Mutating a minibinder against a Burkholderiales GAF domain protein

The target is a GAF domain-containing protein from Burkholderiales, and the sequence shown may be just one domain of it.

Target sequence: MTEPTFLIELQHALKEGGLMGGLTWLNRRVPHRYTVVYRFDGEAFYTIALVDKLGEPMPDLFVRVPFEDSFCQFSIGIGQFKTADSVKDQRLDGHLHQATVQSYVGLPLTRPLVGLYGTFCHLDLVPQVISDTEFAFLQQAAPLVAEHLPATTAKA

Starting binder, 86 residues: SERIREIFRRYERILARHFRNSALFVRVMFKFYERLFESFLNQGMSPREAVRELRRMIEQFIARNNDPDLARRLREFLDELEEEAQ

The site combines helical residues of the target (Phe67, Glu68, Gln73, Phe74, Ile76, Gly77, Ile78), strand residues (Phe40, Leu116) and neighbouring loops. The binder faces it with its second and third helices. All structures and binding changes here come from a computational model, not from measurement. Every mutation is in the binder, and each variant is made from and compared with the current lead, initially the starting design.

Arg35, in helix 2, lies against the target's Phe67 and Glu68. Is Arg35Trp worth pursuing for binding?

Prediction: No, it binds far worse, and the model cannot place the binder reliably. A broad, rigid indole may not fit where a slender, flexible side chain does.

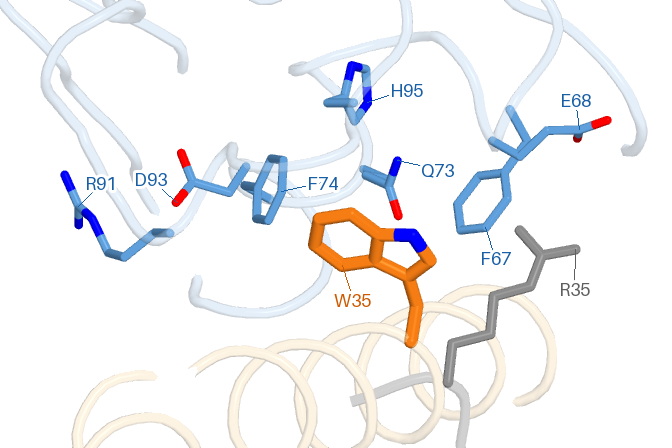
Arg35Trp near the target's Phe67, Glu68 and Gln73, with the old side chain gray, the new one orange and target residues blue. Dashes in these pictures mark polar contacts in a single prediction; the text counts only contacts that most of the models share.

Phe25 touches the target's Ile76 and Leu116, while Phe32 nestles among its Phe67, Gln73, Phe74, Gly77 and Ile78. Do Phe25His, Phe32Leu and Arg35Tyr together tighten or loosen the complex?

Prediction: They loosen it greatly, leaving no dependable arrangement. The blame cannot be divided, but Leu32 may underfill its niche, and Tyr35 again puts a ring in place of arginine.

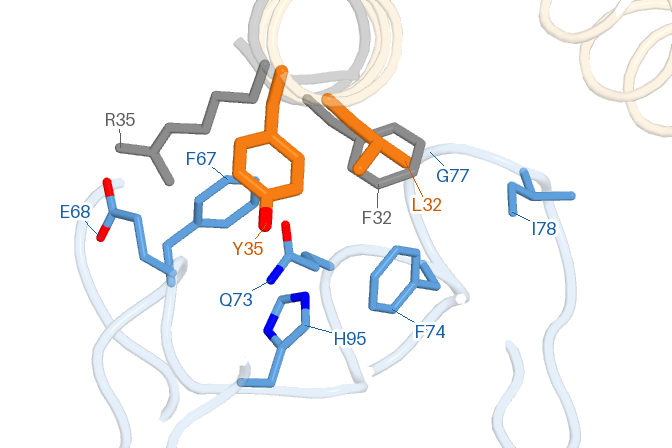
Phe32Leu and Arg35Tyr beside the target's Phe67, Glu68, Phe74 and Ile78.

Leu36, in helix 2, has no lasting contact with the target. Does Leu36Gln disrupt association?

Prediction: No, association is strongly promoted. Gln36 rests against the target's Phe74, and the binder's Arg64 gains contact with the target's Gly79. Glutamine is longer than leucine, so it plausibly reaches the ring while its amide stays comfortable near water. This variant becomes the current lead.

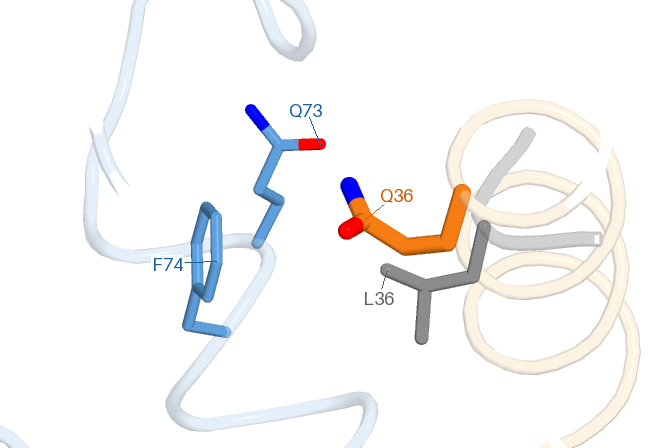
Leu36Gln beside the target's Gln73 and Phe74.

Gln36 now leans on the target's Phe74. Judge the Gln36Val variant: does binding drop?

Prediction: Yes, it drops. Valine makes no sustained contact with the target. Like leucine it is nonpolar and shorter than glutamine, which suggests that reach or polarity matters more here than hydrophobicity. Gln36 stays.

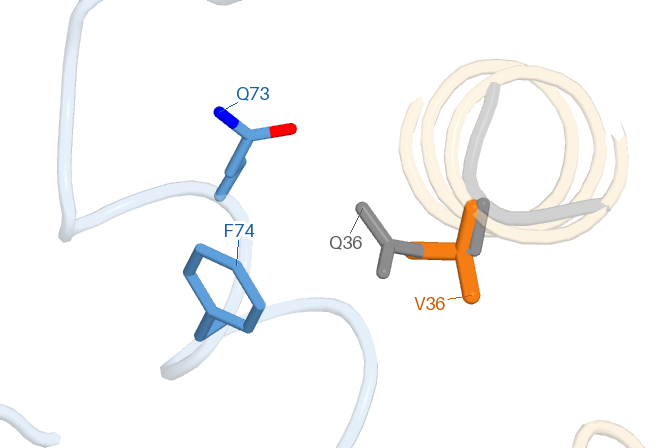
Gln36Val beside the target's Gln73 and Phe74.

Leu24, in helix 2, sits on the target's Phe40 and Leu116. Phe61, in helix 3, covers the target's Ile78 and Gly79, and Phe32 occupies its niche. Is combining Leu24Gln, Phe32Glu and Phe61Met worthwhile?

Prediction: No, it binds far worse, with no trustworthy placement. Burying a carboxylate among the target's nonpolar side chains is probably costly, though the other two mutations may contribute.

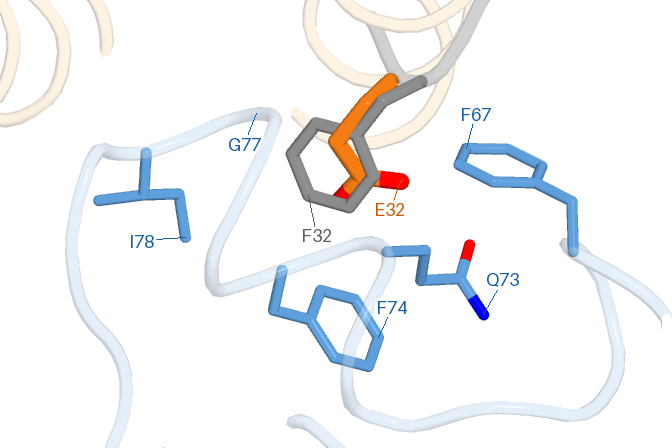
Phe32Glu among the target's Phe67, Gln73, Phe74, Gly77 and Ile78.

Arg64, in helix 3, touches the target's Gly79 and hydrogen-bonds to its Gln80. Does Arg64Ser, paired with Phe32Thr in the niche by the target's Phe74, tighten or loosen the complex?

Prediction: The pair loosens it severely, and no clear binding mode emerges. Both replacements are much smaller. Threonine probably leaves a cavity, and the effect of serine cannot be separated from that.

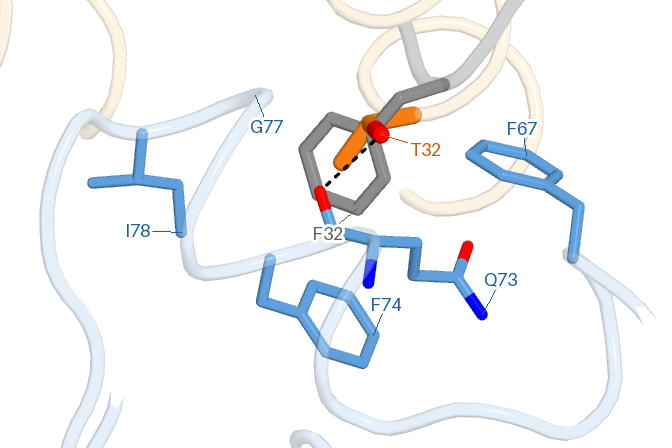
Phe32Thr facing the target's Phe67, Phe74 and Ile78.

Leu24 contacts the target's Phe40 and Leu116, and both Phe32 and Gln36 contact its Phe74. Do Leu24Glu, Phe32Tyr and Gln36Ala disrupt association?

Prediction: Yes, badly, and the binder's position becomes uncertain. Each is a plausible cause: glutamate brings charge to a nonpolar patch, tyrosine adds a hydroxyl to the niche, and alanine gives up glutamine's reach.

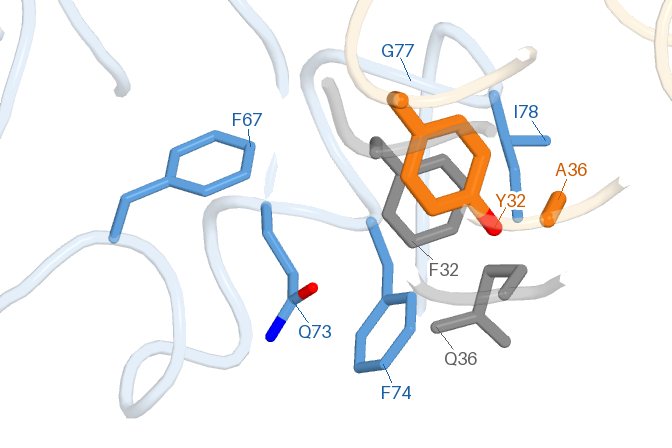
Phe32Tyr and Gln36Ala near the target's Phe67, Gln73 and Phe74.

Phe32 lies between the target's Phe67, Phe74 and Ile78. Judge Phe32His on its own: does binding drop?

Prediction: Yes, steeply, and the model finds no convincing complex. This single mutation shows that a flat ring is not enough. Imidazole is smaller and more polar than phenyl, so it probably fills the niche poorly and pays for leaving water.

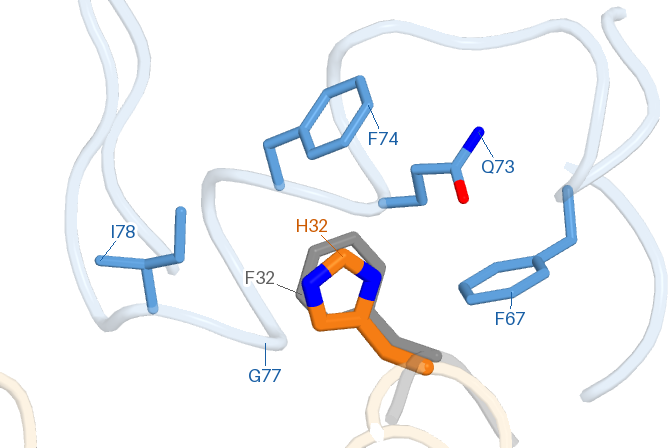
Phe32His among the target's Phe67, Gln73, Phe74, Gly77 and Ile78.

Tyr33, in helix 2, rests on the target's Gly77 and hydrogen-bonds to its backbone, while Phe61 lies over the target's Ile78 and Gly79. Is Tyr33Val with Phe61Trp worth pursuing?

Prediction: No, it binds far worse and lacks a reliable placement. Valine has no hydroxyl to make the bond, and tryptophan may crowd the target's backbone. Either could be responsible.

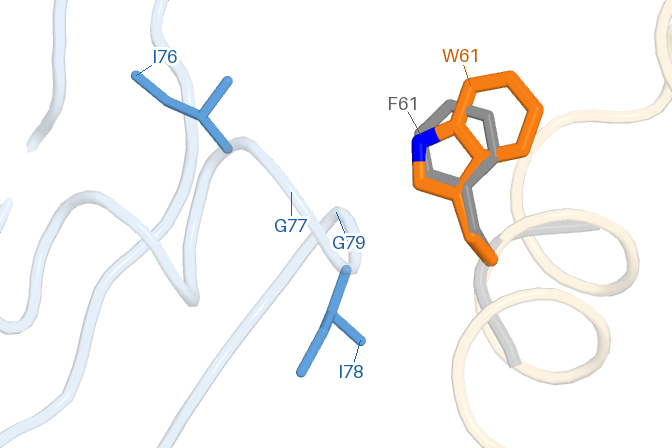
Phe61Trp beside the target's Ile76, Gly77, Ile78 and Gly79.

Val28, in helix 2, presses against the target's Phe40, Phe67, Ile76 and Leu116, and Arg64 bonds to its Gln80. Do Val28Gly and Arg64Asn tighten or loosen the modelled complex?

Prediction: They tighten it greatly. Gly28 only grazes the target, while Asn64 hydrogen-bonds to the backbone of the target's Ile78 and stays against its Gln80. The binder's Arg27 and Lys31 form salt bridges with the target's Glu43, and Phe61 gains contact with the target's Gly77. Smaller residues may let the helices settle closer, although neither mutation can be credited alone. Both enter the current lead.

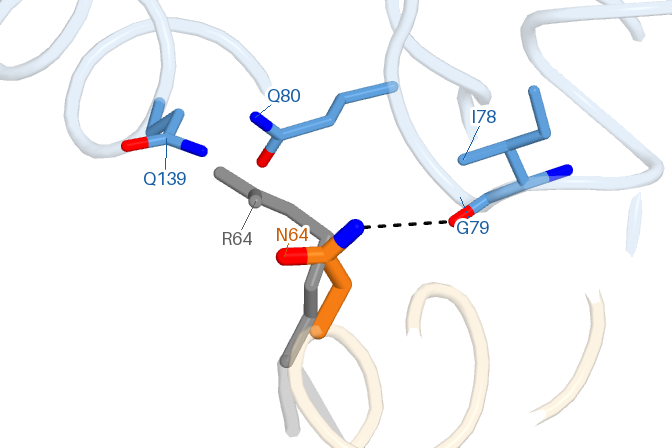
Arg64Asn beside the target's Ile78, Gly79 and Gln80.

Leu24 sits on the target's Phe40 and Leu116. Arg35 lies along the target's Phe67 and Glu68, now also hydrogen-bonding to the latter's backbone. Do Leu24Ile and Arg35Glu disrupt association?

Prediction: Yes, severely. Ile24 meets the target's Gly42 instead, and Glu35 merely brushes its Gln73. Lys31 loses its salt bridge, and Phe25 loses contacts it had with the target's Pro108 and Thr110. Repulsion from the target's Glu68, isoleucine's different branching, or both may shift the helix.

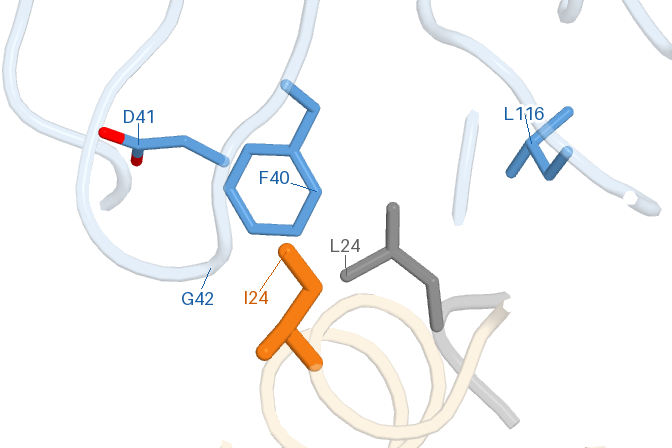
Leu24Ile near the target's Phe40, Asp41, Gly42 and Leu116.

Phe25 touches the target's Ile76, Pro108, Thr110 and Leu116, whereas Ser39, farther along helix 2, has no regular partner. Judge Phe25Leu with Ser39Lys: does binding drop?

Prediction: No, it climbs. Leu25 retains only the target's Leu116, and Lys39 hydrogen-bonds to the backbone of the target's Arg91 and Asp93. The binder's Asn21 and Leu24 gain the target's Val114 and Asp41, respectively. Phe61 adds a backbone hydrogen bond with the target's Ile78, while Arg27 loses one to the target's Gly42. Less bulk at 25 or longer reach at 39 could explain the gain. Both are carried forward.

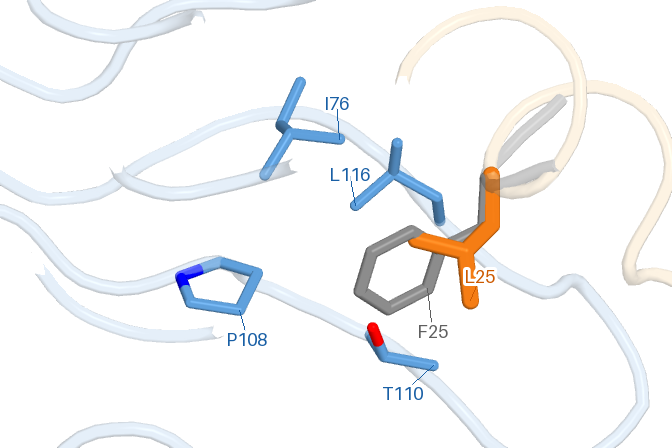
Phe25Leu near the target's Ile76, Pro108, Thr110 and Leu116.

Arg35 lies on the target's Phe67 and Glu68, while the binder's Asn42 and Gln43, in helix 2, make no steady contact. Are Arg35Leu, Asn42Arg and Gln43Lys worth pursuing?

Prediction: Not for binding, which is about unchanged. Leu35 keeps arginine's partners, Arg42 stays clear, and Lys43 just skims the target's Gln90. Position 35 therefore seems to need suitable aliphatic packing more than positive charge. The current lead stands.

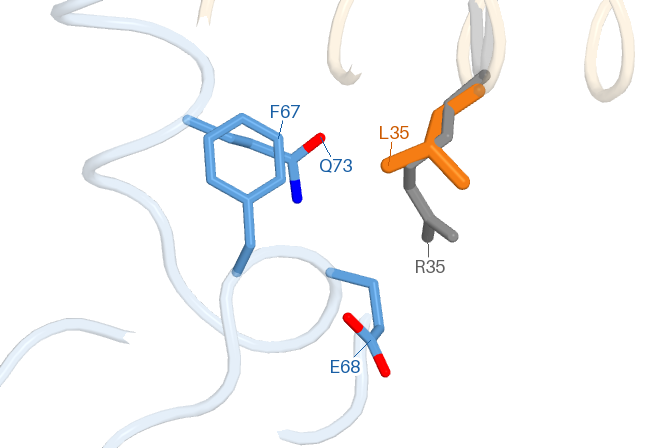
Arg35Leu beside the target's Phe67, Glu68 and Gln73.

Gln86, the binder's terminal residue, has no persistent target contact. Does Gln86Asn tighten or loosen the complex?

Prediction: Neither; the modelled complex is about as tight as before. Asn86 also stays away from the target, so shortening this amide probably changes little. It is not kept.

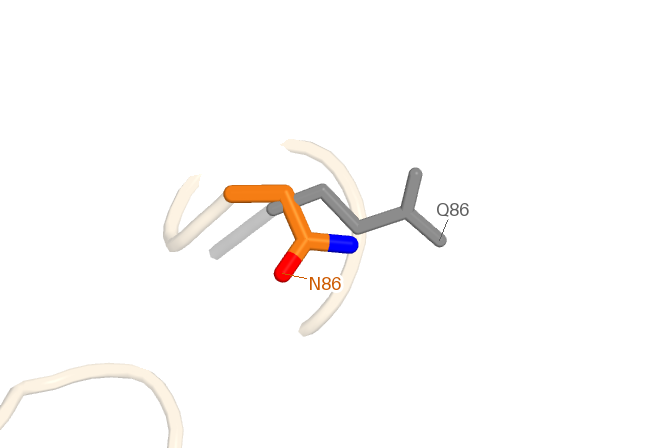
Gln86Asn, with no target residue close enough to be drawn.

Gly28 makes only glancing contact with the target's Phe40, Phe67 and Ile76. Does Gly28Ile disrupt association?

Prediction: Yes, association is weakened. Ile28 packs against those same residues, but Asn21 loses the target's Leu113 and Val114, and Leu24 loses its Asp41. The branched side chain may act as a wedge, lifting the start of helix 2. This fits the earlier gain when valine was removed, and Gly28 stays.

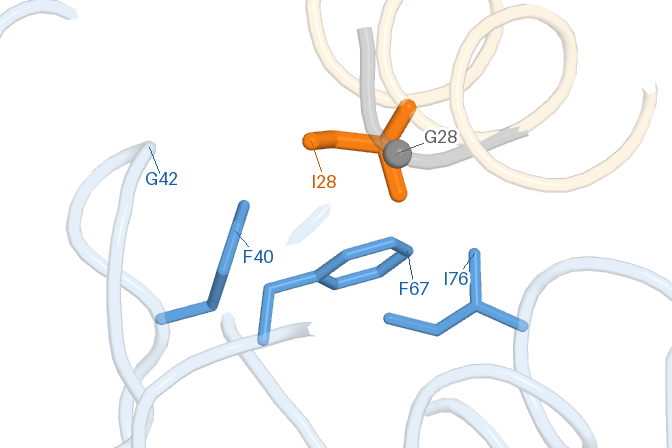
Gly28Ile facing the target's Phe40, Gly42, Phe67 and Ile76.

Met29, in helix 2, only brushes the target's Ile76. Phe8 in helix 1 and Glu53 in helix 3 have no steady target contact. Judge Phe8Ile, Met29Ala and Glu53Gln together: does binding drop?

Prediction: No, it climbs. Ala29 lightly touches the target's Ile76 and Gly77, while Ile8 and Gln53 remain off the interface. Asn21 and Leu24 lose the target's Val114 and Asp41, so the contacts do not explain the gain. All three mutations join the current lead.

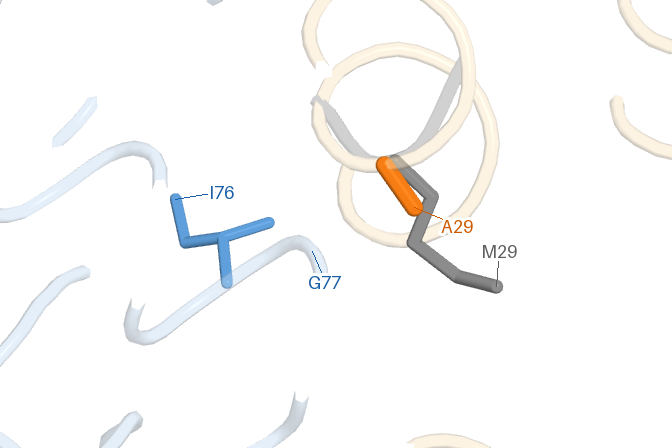
Met29Ala beside the target's Ile76 and Gly77.

Phe32 fills the niche by the target's Phe67 and Phe74, and Tyr33 bonds to the backbone of the target's Gly77. Is Phe32Tyr with Tyr33Asn worth pursuing?

Prediction: No, it binds far worse. Tyr32 keeps phenylalanine's partners, but Asn33 no longer holds the target, and Phe61 also loses the target's Gly77. Asparagine is probably too short to replace tyrosine, though burying a hydroxyl at 32 may cost something too.

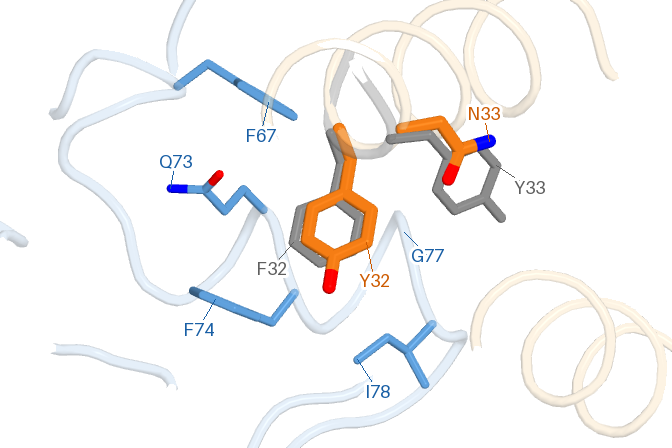
Phe32Tyr and Tyr33Asn near the target's Phe67, Phe74, Gly77 and Ile78.

Lys39 hydrogen-bonds to the backbone of the target's Arg91 and Asp93. Does Lys39Glu tighten or loosen the complex?

Prediction: Neither, to any clear degree. Glu39 loses those bonds and scarcely reaches the target's Asp93. Such exposed bonds may be worth little against competing water, which hints, without proving it, that Phe25Leu drove the earlier paired gain. Lys39 is retained.

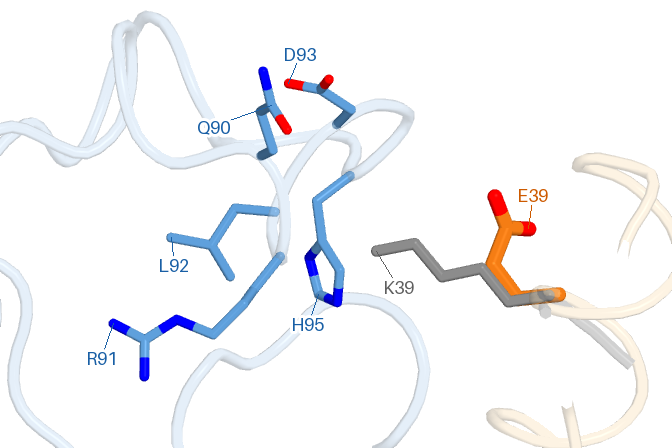
Lys39Glu near the target's Gln90, Arg91, Leu92, Asp93 and His95.

The best design overall carries Phe8Ile, Phe25Leu, Val28Gly, Met29Ala, Leu36Gln, Ser39Lys, Glu53Gln and Arg64Asn. It is predicted to bind far better than the starting design, with a confidently modelled interface.

Final binder: SERIREIIRRYERILARHFRNSALLVRGAFKFYERQFEKFLNQGMSPREAVRQLRRMIEQFIANNNDPDLARRLREFLDELEEEAQ

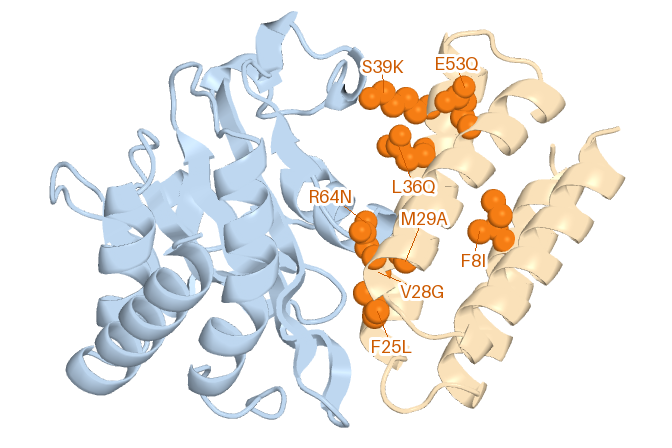
The final complex, with the target pale blue, the binder pale orange and side chains that differ from the start as orange spheres.

Against this target, the predictions favor phenylalanine at binder position 32, in the niche formed by the target's Phe67, Gln73, Phe74, Gly77 and Ile78. Every variant replacing it fares far worse, although only histidine is tested alone. They also favor keeping Tyr33 and Phe61 against the target's Gly77 and Ile78, and Leu24 on its Phe40 and Leu116, though these positions are only changed in combinations.

Around that core, the model prefers modest bulk: glycine over isoleucine at 28 and, on the evidence of combined mutations, leucine at 25, alanine at 29 and asparagine at 64, where a short amide bonds to the target's backbone. Glutamine at 36 outperforms leucine and valine, even though its contact with the target's Phe74 is not among the steady ones in the final complex. Position 35 accepts arginine or leucine, while 39, 42, 43 and 86 appear tolerant of the changes tried.

The predictions argue against smaller or polar residues at 32, a large branched side chain at 28, tryptophan at 35 and, less certainly, a negative charge at 35 beside the target's Glu68.